Reading a Binder Interface Residue by Residue: RES Domain-Containing Protein

The target is a RES domain-containing protein, of which the sequence here may be a single domain. RES domains are named for conserved arginine, glutamate and serine residues. The binder is a minibinder of 89 residues. Every structure and every outcome below is a model's computed view of the interface; none is a laboratory measurement.

Target sequence: MILYRLIKSDFVHDAWSGQGARLYGGRWNHKGTSAVYVSTQISLATLEILVHLNQERLLNHYNLFSIEISDKQVMRLPLEHLPDDWQSDPAPTSTMDIGTAWLTDNASVALLIPSCVIPYEYNAIINPNHPQFTKAINSIKPLDFSFDARLK

Starting binder sequence: MSDLSPEERKKAMEEAVELLEKELEEYEAAGGKDPLEFMLEAAYSSDNKAVRKQAVNLIYDGVVQGGASSENPLSPEELAEIMDEADSW

The two are predicted to dock like this:
């Protein structure tokens, strides 16, 4: 499976450590647990950035990367198992508990989870501490990609 | 306009990652309770440009991944201003 991340040009060196999510938490992880947030589609990755930036000019600082995860190392959270409050703002402890349990168990390299921005589509979390993640690191590559001028 | 070559900037950023991680561990070991405030202090006040950039990068990465972090006091405009200053390097 190919997954996508938009990464600030000067953050590429530390973009796959999960340190940002460890410090601040995310919808699918508690503070203190490392996770890397990625998208199943380039367009979804773009929307996930845009909802937080509020200024299109900041897209010029981002570069597109792909990573390949073995299908045997991809799990999917069933939509029927989502907590009722999974889309709440701020992020609820229920989704943080689910993602943190998966991270702590080292169950797989990636977990597909629905996007709050486009709920019919999937983002993923990557466990950077999973023993099989080191194989995926060698597949990380920049894509030759420029945003449409109307987005800049 | 860079004072450093691309290779020198890469090395400076790698060193900044290690230094900032060490300082954060020391802050927490000394009883520090607010890693966001620690990173904001590093972003605004460090004499090392690479350390400032890395602190901004970690704050931004955490905000984008967290989506709705109630503990991040910065608006998107404030984050953009910090990022613009850090990227001037």
């Amino acid at each position: 499976m190919i997954l996508y991340r938009l990464i600030k040009s000067d953050f590429v060196h530390d973009a796959w450590s999960g340190q940002g999510a460890r410090l601040y938490g995310g919808r699918w992880n508690h503070k203190g647990t490392s996770a890397v947030y990625v998208s199943t589609q380039i367009s979804l990755a773009t929307l996930e950035i845009l909802v937080h930036l509020n200024q299109e000019r900041l897209l010029n600082h981002y570069n597109l990367f792909s990573i390949e995860i073995s299908d045997k190392q991809v799990m999917r959270l069933p939509l029927e198992h989502l907590p009722d409050d999974w889309q709440s703002d701020p992020a609820p402890t229920s989704t943080m508990d689910i993602g943190t349990a998966w991270l702590t168990d080292n169950a797989s390299v990636a977990l597909l989870i629905p996007s709050c921005v486009i709920p019919y589509e999937y983002n993923a979390i990557i466990n950077p501490n999973h023993p099989q993640f080191t194989k995926a690191i060698n597949s990380i590559k920049p894509l030759d990609f420029s945003f449409d001028a109307r987005l800049k | 306009m860079s004072d450093l070559s691309p290779e020198e900037r890469k090395k400076a950023m790698e060193e900044a990652v290690e230094l900032l991680e060490k300082e954060l561990e020391e802050y927490e070991a000394a009883g520090g309770k607010d890693p966001l405030e620690f990173m904001l202090e590093a972003a605004y006040s460090s004499d090392n440009k690479a350390v400032r950039k890395q602190a901004v990068n970690l704050i931004y990465d955490g905000v984008v991944q967290g989506g709705a972090s109630s503990e991040n006091p910065l608006s998107p405009e404030e984050l953009a201003e910090i990022m613009d200053e850090a990227d001037s390097w």

The site on the target mixes charge with greasy and aromatic surface. Arg5, Lys8, Arg22 and Arg57 offer positive charge, Asp10 and Asp14 negative charge. Phe11, Leu23, Tyr24, Tyr37, Ile49 and Leu53 offer nonpolar or aromatic contact. The starting binder meets this surface mainly with helices 1, 3 and 4, helped by Leu36 of helix 2. Each trial changes the template, meaning the best design so far, which at first is the starting binder.

Problem: Trial 1 makes D61A in helix 3. Does the D61A variant lose affinity for the target?
Solution: Yes, predicted affinity is lost, and the template stays as it is. In the template, binder Asp61 forms a salt bridge with target Arg5 and rests against target Phe11. With alanine there, the model finds no dependable placement for the binder. A likely reason is that alanine has no charge to offer Arg5.

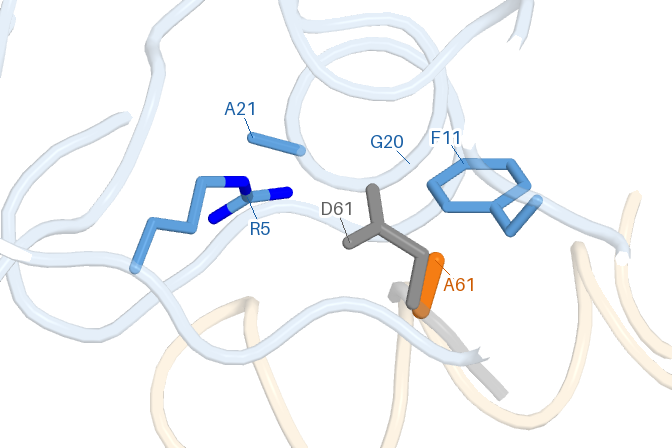
Close-up of D61A, with the old side chain gray, the new one orange, and target residues including Arg5 and Phe11 blue. In every panel, a dashed line is a polar contact in that particular model; the description keeps to bonds found in a majority of the models.

Problem: Trial 2 makes P35M + V64L, in helices 2 and 3. Could the pair give the binder a tighter hold on the target?
Solution: No, the predicted hold stays similar, and neither mutation is kept. Met35 now packs against target Tyr24, where Pro35 makes only slight contact. Leu64 keeps Ile49 but loses Val64's packing on His52 and its backbone hydrogen bond there. The binder also shifts, and its Lys53 gives up a salt bridge with target Asp10. Gains and losses may roughly cancel.

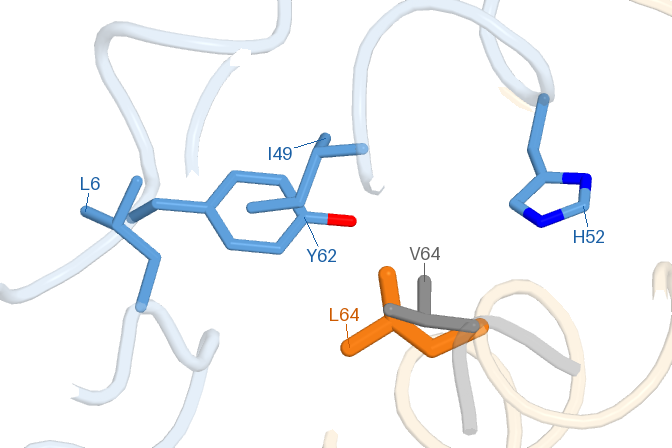
Close-up of V64L, with target residues Leu6, Ile49, His52 and Tyr62.

Problem: Trial 3 makes Q65E in helix 3. Should Q65E be considered a gain-of-binding variant?
Solution: No, predicted binding is neutral, and the template keeps Gln65. Gln65 only grazes target Arg5 and Tyr37. Glu65 forms a salt bridge with Arg5 and packs against Tyr37, yet the ranking hardly moves. Perhaps the new charge adds little because binder Asp61 already pairs with Arg5.

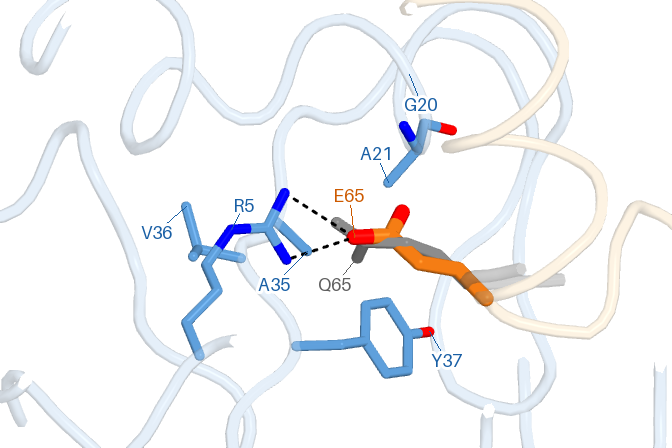
Close-up of Q65E, with target residues including Arg5 and Tyr37.

Problem: Trial 4 makes E71D, in the loop between helices 3 and 4. Does the E71D variant lose affinity for the target?
Solution: No, predicted affinity is preserved, though the template is not replaced. Glu71 comes only faintly near target Lys31, and the shorter Asp71 has no lasting contact. Binder Val64 also loses its packing and backbone hydrogen bond at target His52. Since so little contact is at stake at position 71, a small effect is unsurprising.

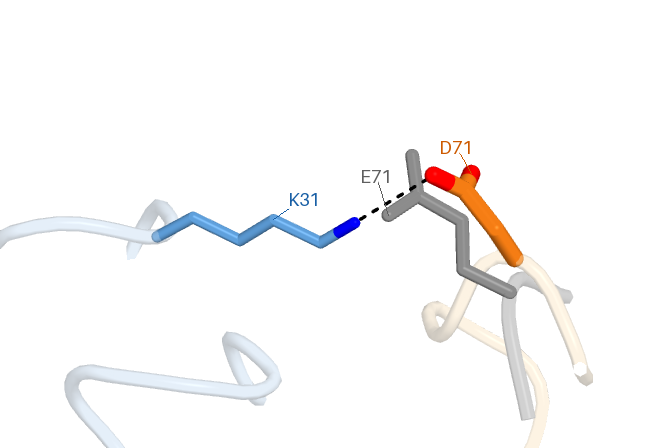
Close-up of E71D, with target residue Lys31.

Problem: Trial 5 makes D84Y + D87P, both in helix 4. Could these mutations give the binder a tighter hold on the target?
Solution: No, the modelled hold stays similar, and both aspartates remain in the template. Asp84 forms a salt bridge with target Arg57. Asp87 forms one with Lys8 and also touches His61, but sits near the like charge of Asp10. Tyr84 and Pro87 keep no steady contact with the target. The contacts lost make the neutral result surprising, and nothing gained explains it.

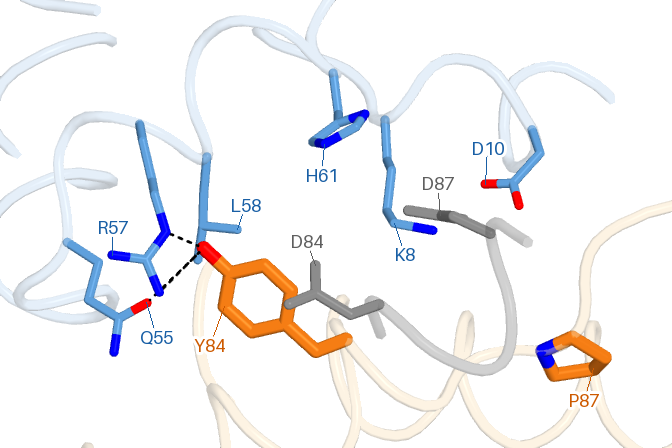
Close-up of D84Y + D87P, with target residues including Lys8, Arg57 and His61.

Problem: Trial 6 makes D87F alone. Should D87F be considered a gain-of-binding variant?
Solution: No, it loses binding by the model's prediction, so Asp87 stays. The template's salt bridge with target Lys8 and hydrogen bond to His61 have no replacement that can be read, because the pose is no longer reliable. Loss of charge alone is a poor explanation, since proline is tolerated here alongside D84Y. The bulk of phenylalanine may be the greater difficulty.

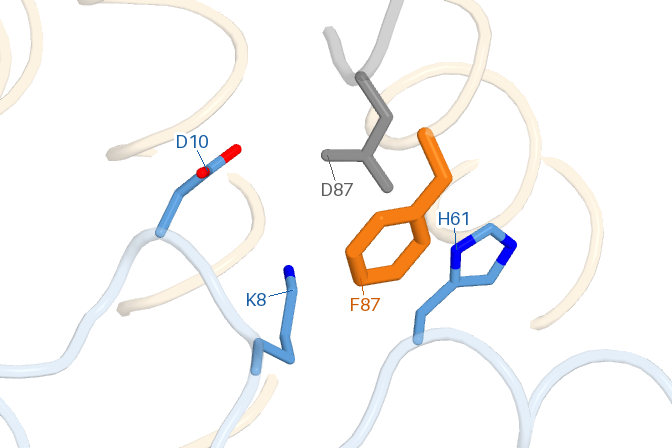
Close-up of D87F, with target residues Lys8, Asp10 and His61.

Problem: Trial 7 makes E14T in helix 1. Does the E14T variant lose affinity for the target?
Solution: No, predicted affinity is preserved, and the template keeps Glu14. Glu14 packs against target His13, while the smaller Thr14 only brushes it. Binder Leu24 also lets go of target Leu23. The model seems to count these contacts as minor.

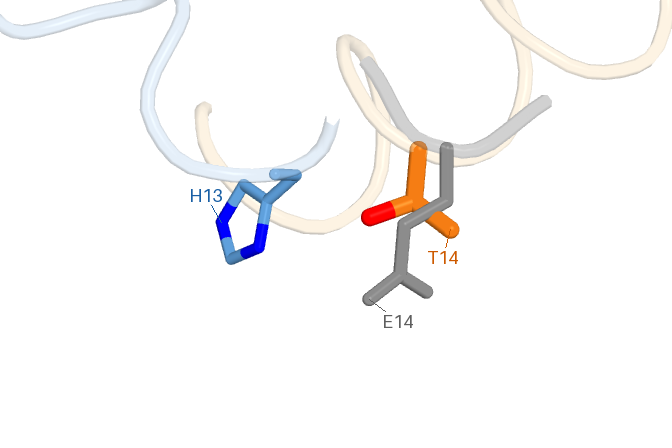
Close-up of E14T, with target residue His13.

Problem: Trial 8 makes A30N, near the end of helix 1. Could A30N give the binder a tighter hold on the target?
Solution: No, the expected hold stays similar, and Ala30 remains. Neither alanine nor asparagine has steady contact with the target here. Binder Glu21 newly packs against target Gln19, without a visible benefit. A polar side chain away from the interface has little to act on directly.

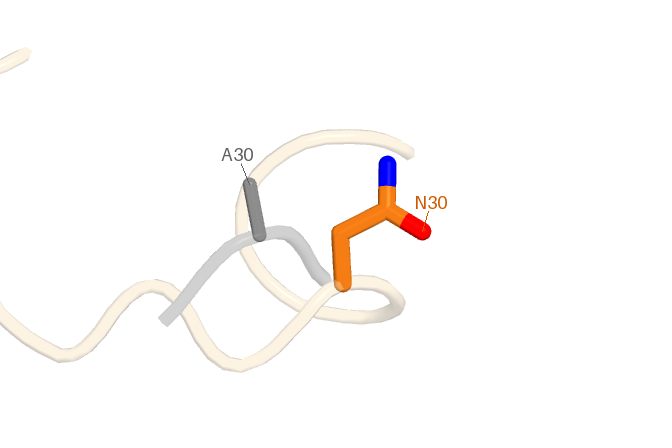
Close-up of A30N, where no target residue is close enough to be drawn.

Problem: Trial 9 makes Y44K in helix 2. Should Y44K be considered a gain-of-binding variant?
Solution: Yes, it gains binding by prediction, and Lys44 is carried forward in a new template. Neither Tyr44 nor Lys44 steadily touches the target, and binder Leu24 even loses its packing on target Leu23. The contacts therefore do not explain the gain. An effect within the binder itself is possible but not shown.

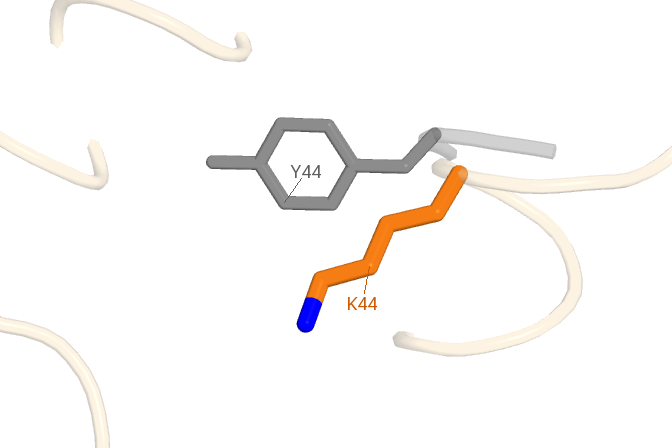
Close-up of Y44K, where no target residue is close enough to be drawn.

Problem: Trial 10 makes G62L in helix 3. Does the G62L variant lose affinity for the target?
Solution: Yes, predicted affinity is lost, and the template keeps Gly62. Glycine lies lightly against target Gly20, Ala21, Tyr24 and Gly25. Leu62 packs on Tyr24, but the binder shifts and its Glu28 loses a salt bridge with target Arg22. The likely reason is size: leucine needs room that glycine does not.

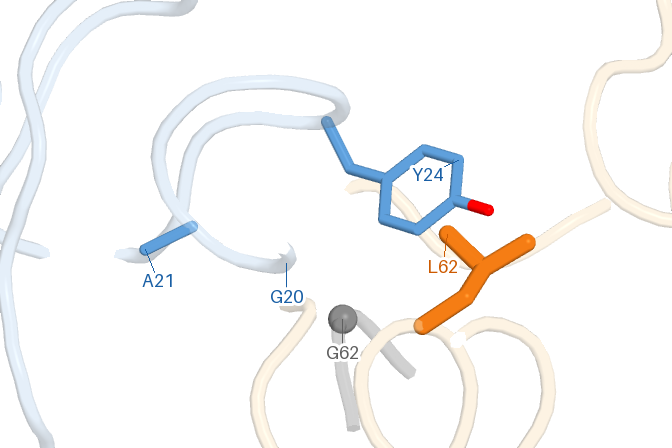
Close-up of G62L, with target residues Gly20, Ala21 and Tyr24.

Problem: Trial 11 makes Q65N in helix 3. Could Q65N give the binder a tighter hold on the target?
Solution: Yes, a tighter hold is predicted, and Asn65 joins Lys44 in the template. Both Gln65 and Asn65 pack against target Tyr37, so the direct contact looks much the same. Elsewhere, binder Glu14 and Tyr60 gain hydrogen bonds to target His13 and Tyr62, while Asn57 and Met83 lose contacts with Lys8. The shorter amide may allow this rearrangement, but the contacts do not prove it.

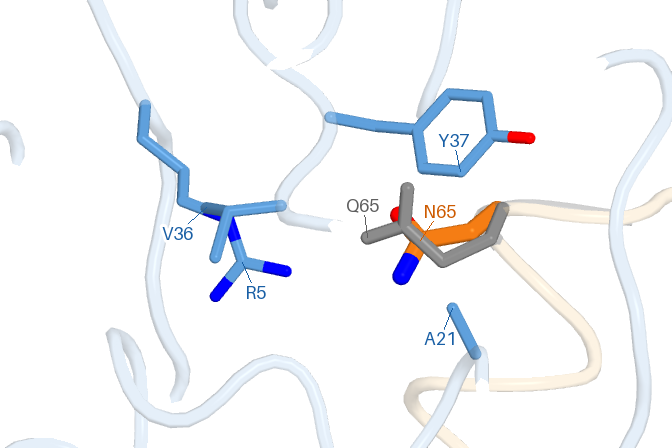
Close-up of Q65N, with target residues including Arg5 and Tyr37.

Problem: Trial 12 makes D84E in helix 4. Should D84E be considered a gain-of-binding variant?
Solution: No, it loses binding in the prediction, and Asp84 stays. Both side chains form a salt bridge with target Arg57, so the charge pairing survives. The binder shifts, however, and its Lys10 and Glu14 lose their contacts with target His13. Glutamate's extra length might favor the shift.

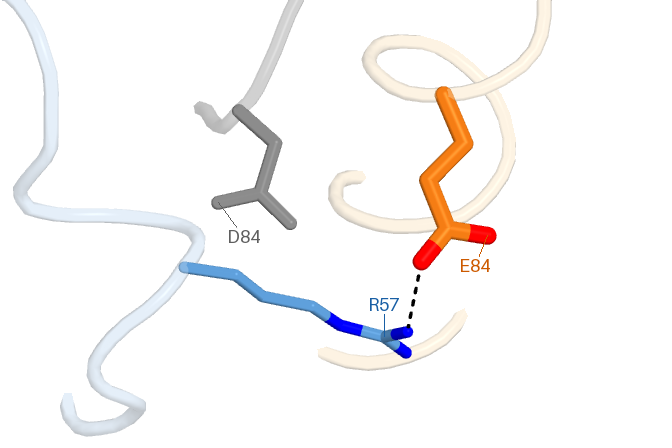
Close-up of D84E, with the old binder laid onto the new pose and target residue Arg57.

Problem: Trial 13 makes L58Y + D87S, in helices 3 and 4. Does this variant lose affinity for the target?
Solution: Yes, predicted affinity is lost by a large margin, and the template is unchanged. Leu58 packs against target Phe11, Gln19 and Leu23, and Asp87 now forms a salt bridge with Arg57. The variant has no trustworthy pose, so its new contacts cannot be read. Tyrosine is bulkier and more polar than leucine, which may suit this greasy contact poorly, but the pair leaves the blame undivided.

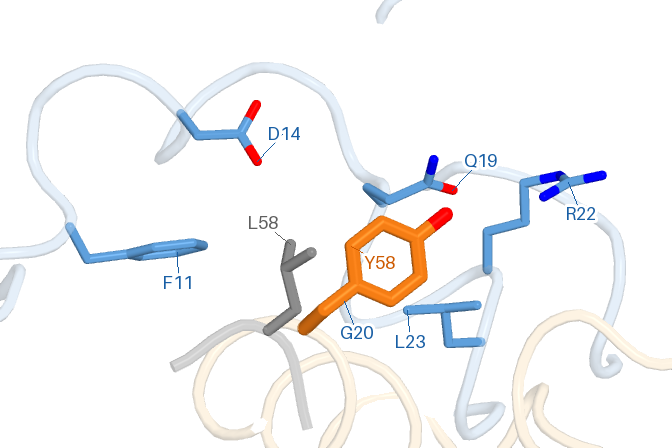
Close-up of L58Y, with the variant laid onto the earlier design's pose and target residues including Phe11, Gln19 and Leu23.

Problem: Trial 14 makes E21D + Y60E, in helices 1 and 3. Could these mutations give the binder a tighter hold on the target?
Solution: Yes, a much tighter hold is predicted, and both mutations enter the template. Glu21 sits near the like charge of target Asp14; Asp21 instead lightly touches Gln19. Tyr60 already packs on target Lys8 and hydrogen-bonds to Tyr62. Glu60 keeps both contacts, adds a salt bridge with Lys8 and reaches Leu53. Binder Lys10, Met13 and Glu14 also come to pack against Phe11. Better charge matching may help, though the two mutations cannot be credited separately.

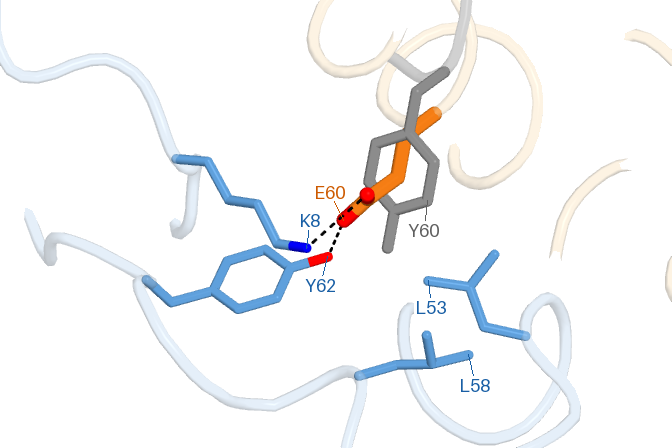
Close-up of Y60E, with target residues Lys8, Leu53, Leu58 and Tyr62.

Problem: Trial 15 makes E60F + A68I, in helix 3 and the loop after it. Should this pair be considered a gain-of-binding variant?
Solution: No, it loses binding heavily in the prediction, and the template keeps Glu60 and Ala68. Phe60 still packs on target Leu53 but gives up the salt bridge with Lys8 and the hydrogen bond to Tyr62. Ile68 gains packing on Tyr24, while helix 1 moves off Phe11 and back to His13. Phenylalanine's lack of charge may contribute, but A68I could share the fault.

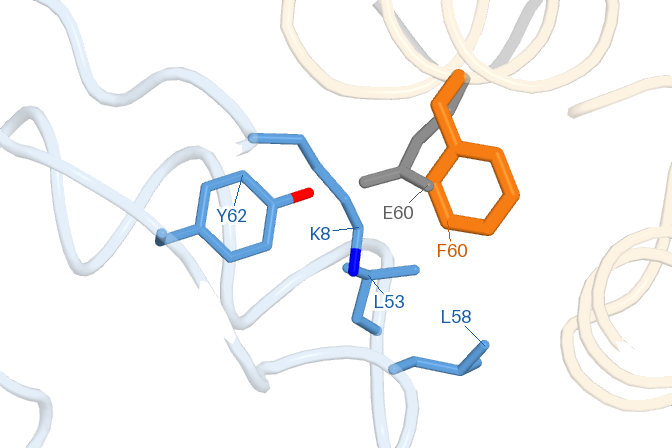
Close-up of E60F, with target residues Lys8, Leu53, Leu58 and Tyr62.

Problem: Trial 16 makes A42I in helix 2. Does the A42I variant lose affinity for the target?
Solution: Yes, predicted affinity drops sharply, and Ala42 stays. Neither side chain touches the target, yet binder Lys10, Met13 and Glu14 all lose Phe11. Like charges also draw near each other, binder Asp21 by target Asp14 and binder Lys53 by target Lys8. Isoleucine's larger size may disturb the binder, but the contacts show only the consequences.

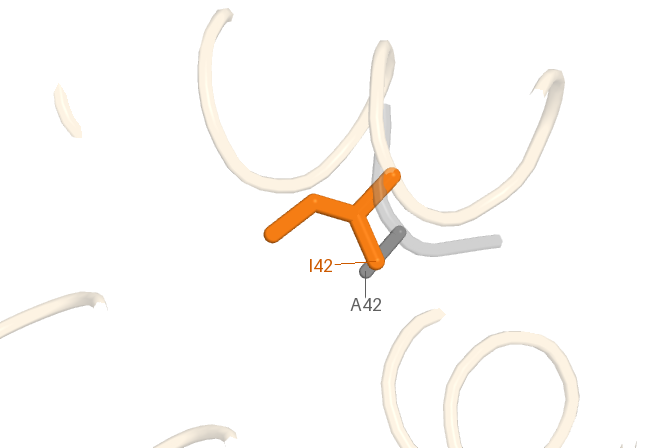
Close-up of A42I, where no target residue is close enough to be drawn.

Problem: Trial 17 makes D84E again, now on the template carrying Asp21 and Glu60. Could D84E give the binder a tighter hold on the target?
Solution: No, the computed hold stays similar, and Asp84 remains. This time Glu84 loses the salt bridge with target Arg57, yet the ranking barely changes. The same mutation fares worse in trial 12 with that bridge intact, so this bridge alone does not decide the outcome.

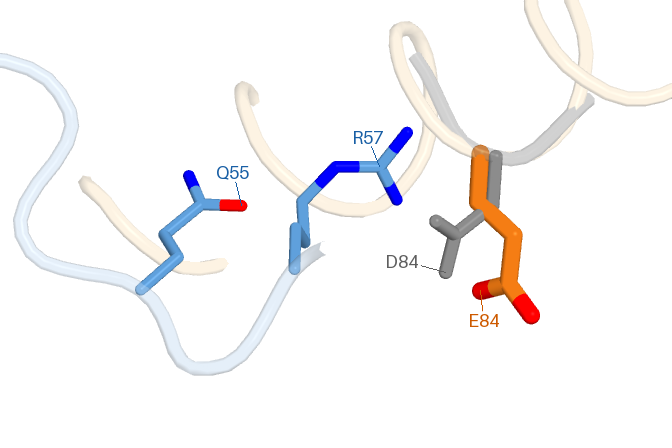
Close-up of D84E, with target residues Gln55 and Arg57.

Problem: Trial 18 makes K49P in helix 3. Should K49P be considered a gain-of-binding variant?
Solution: No, predicted binding is neutral, and Lys49 stays. Neither lysine nor proline has steady contact with the target, and no other contact changes. With nothing altered at the interface, a neutral result is easy to accept.

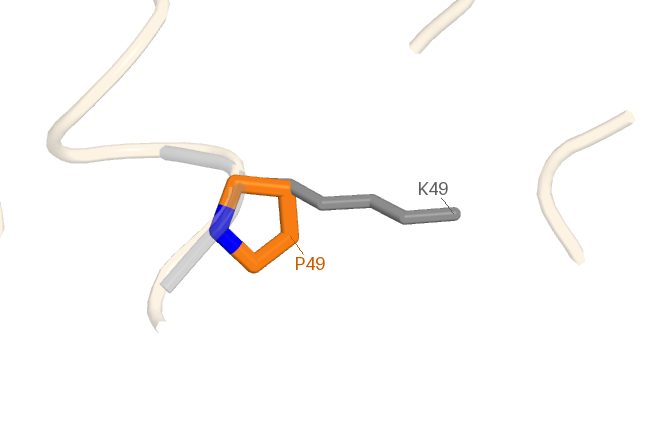
Close-up of K49P, where no target residue is close enough to be drawn.

The best design is therefore the template from trial 14, carrying Y44K, Q65N, E21D and Y60E. It is predicted to be far better than the starting binder, with a confident modelled interface.

Final binder sequence: MSDLSPEERKKAMEEAVELLDKELEEYEAAGGKDPLEFMLEAAKSSDNKAVRKQAVNLIEDGVVNGGASSENPLSPEELAEIMDEADSW

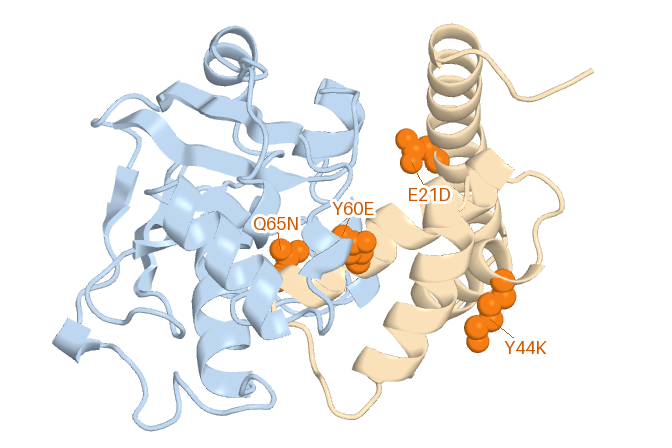
The whole final complex, with the target pale blue, the binder pale orange, and the side chains that differ from the start shown as orange spheres.

What does this target want from a binder? The predictions favor a helix 3 that matches charge and fills greasy surface. Position 61 needs an acid to meet target Arg5, and alanine there is costly. Position 60 does best as glutamate, beside Lys8 and Tyr62, although both changes there come with a partner. Position 58 holds leucine against Gln19 and Leu23; replacing it with tyrosine looks risky, with D87S sharing the doubt. Position 62 should stay small, and position 65 favors asparagine over glutamine, while glutamate is merely neutral in the earlier template.

In helix 1, Lys10, Met13, Glu14 and Val17 all pack against Phe11 in the final model. The two large setbacks that follow trial 14 both lose most of that packing, though gaining some of it elsewhere does not guarantee improvement. An acid crowding Asp14 is best avoided. In helix 4, Asp84 and Asp87 pair with Arg57 and Lys8, but neither is proven essential: their joint replacement is neutral, while phenylalanine at 87 is harmful. Finally, residues away from the target still matter. Lysine suits position 44, and position 42 should remain alanine rather than isoleucine, even though neither position touches the target.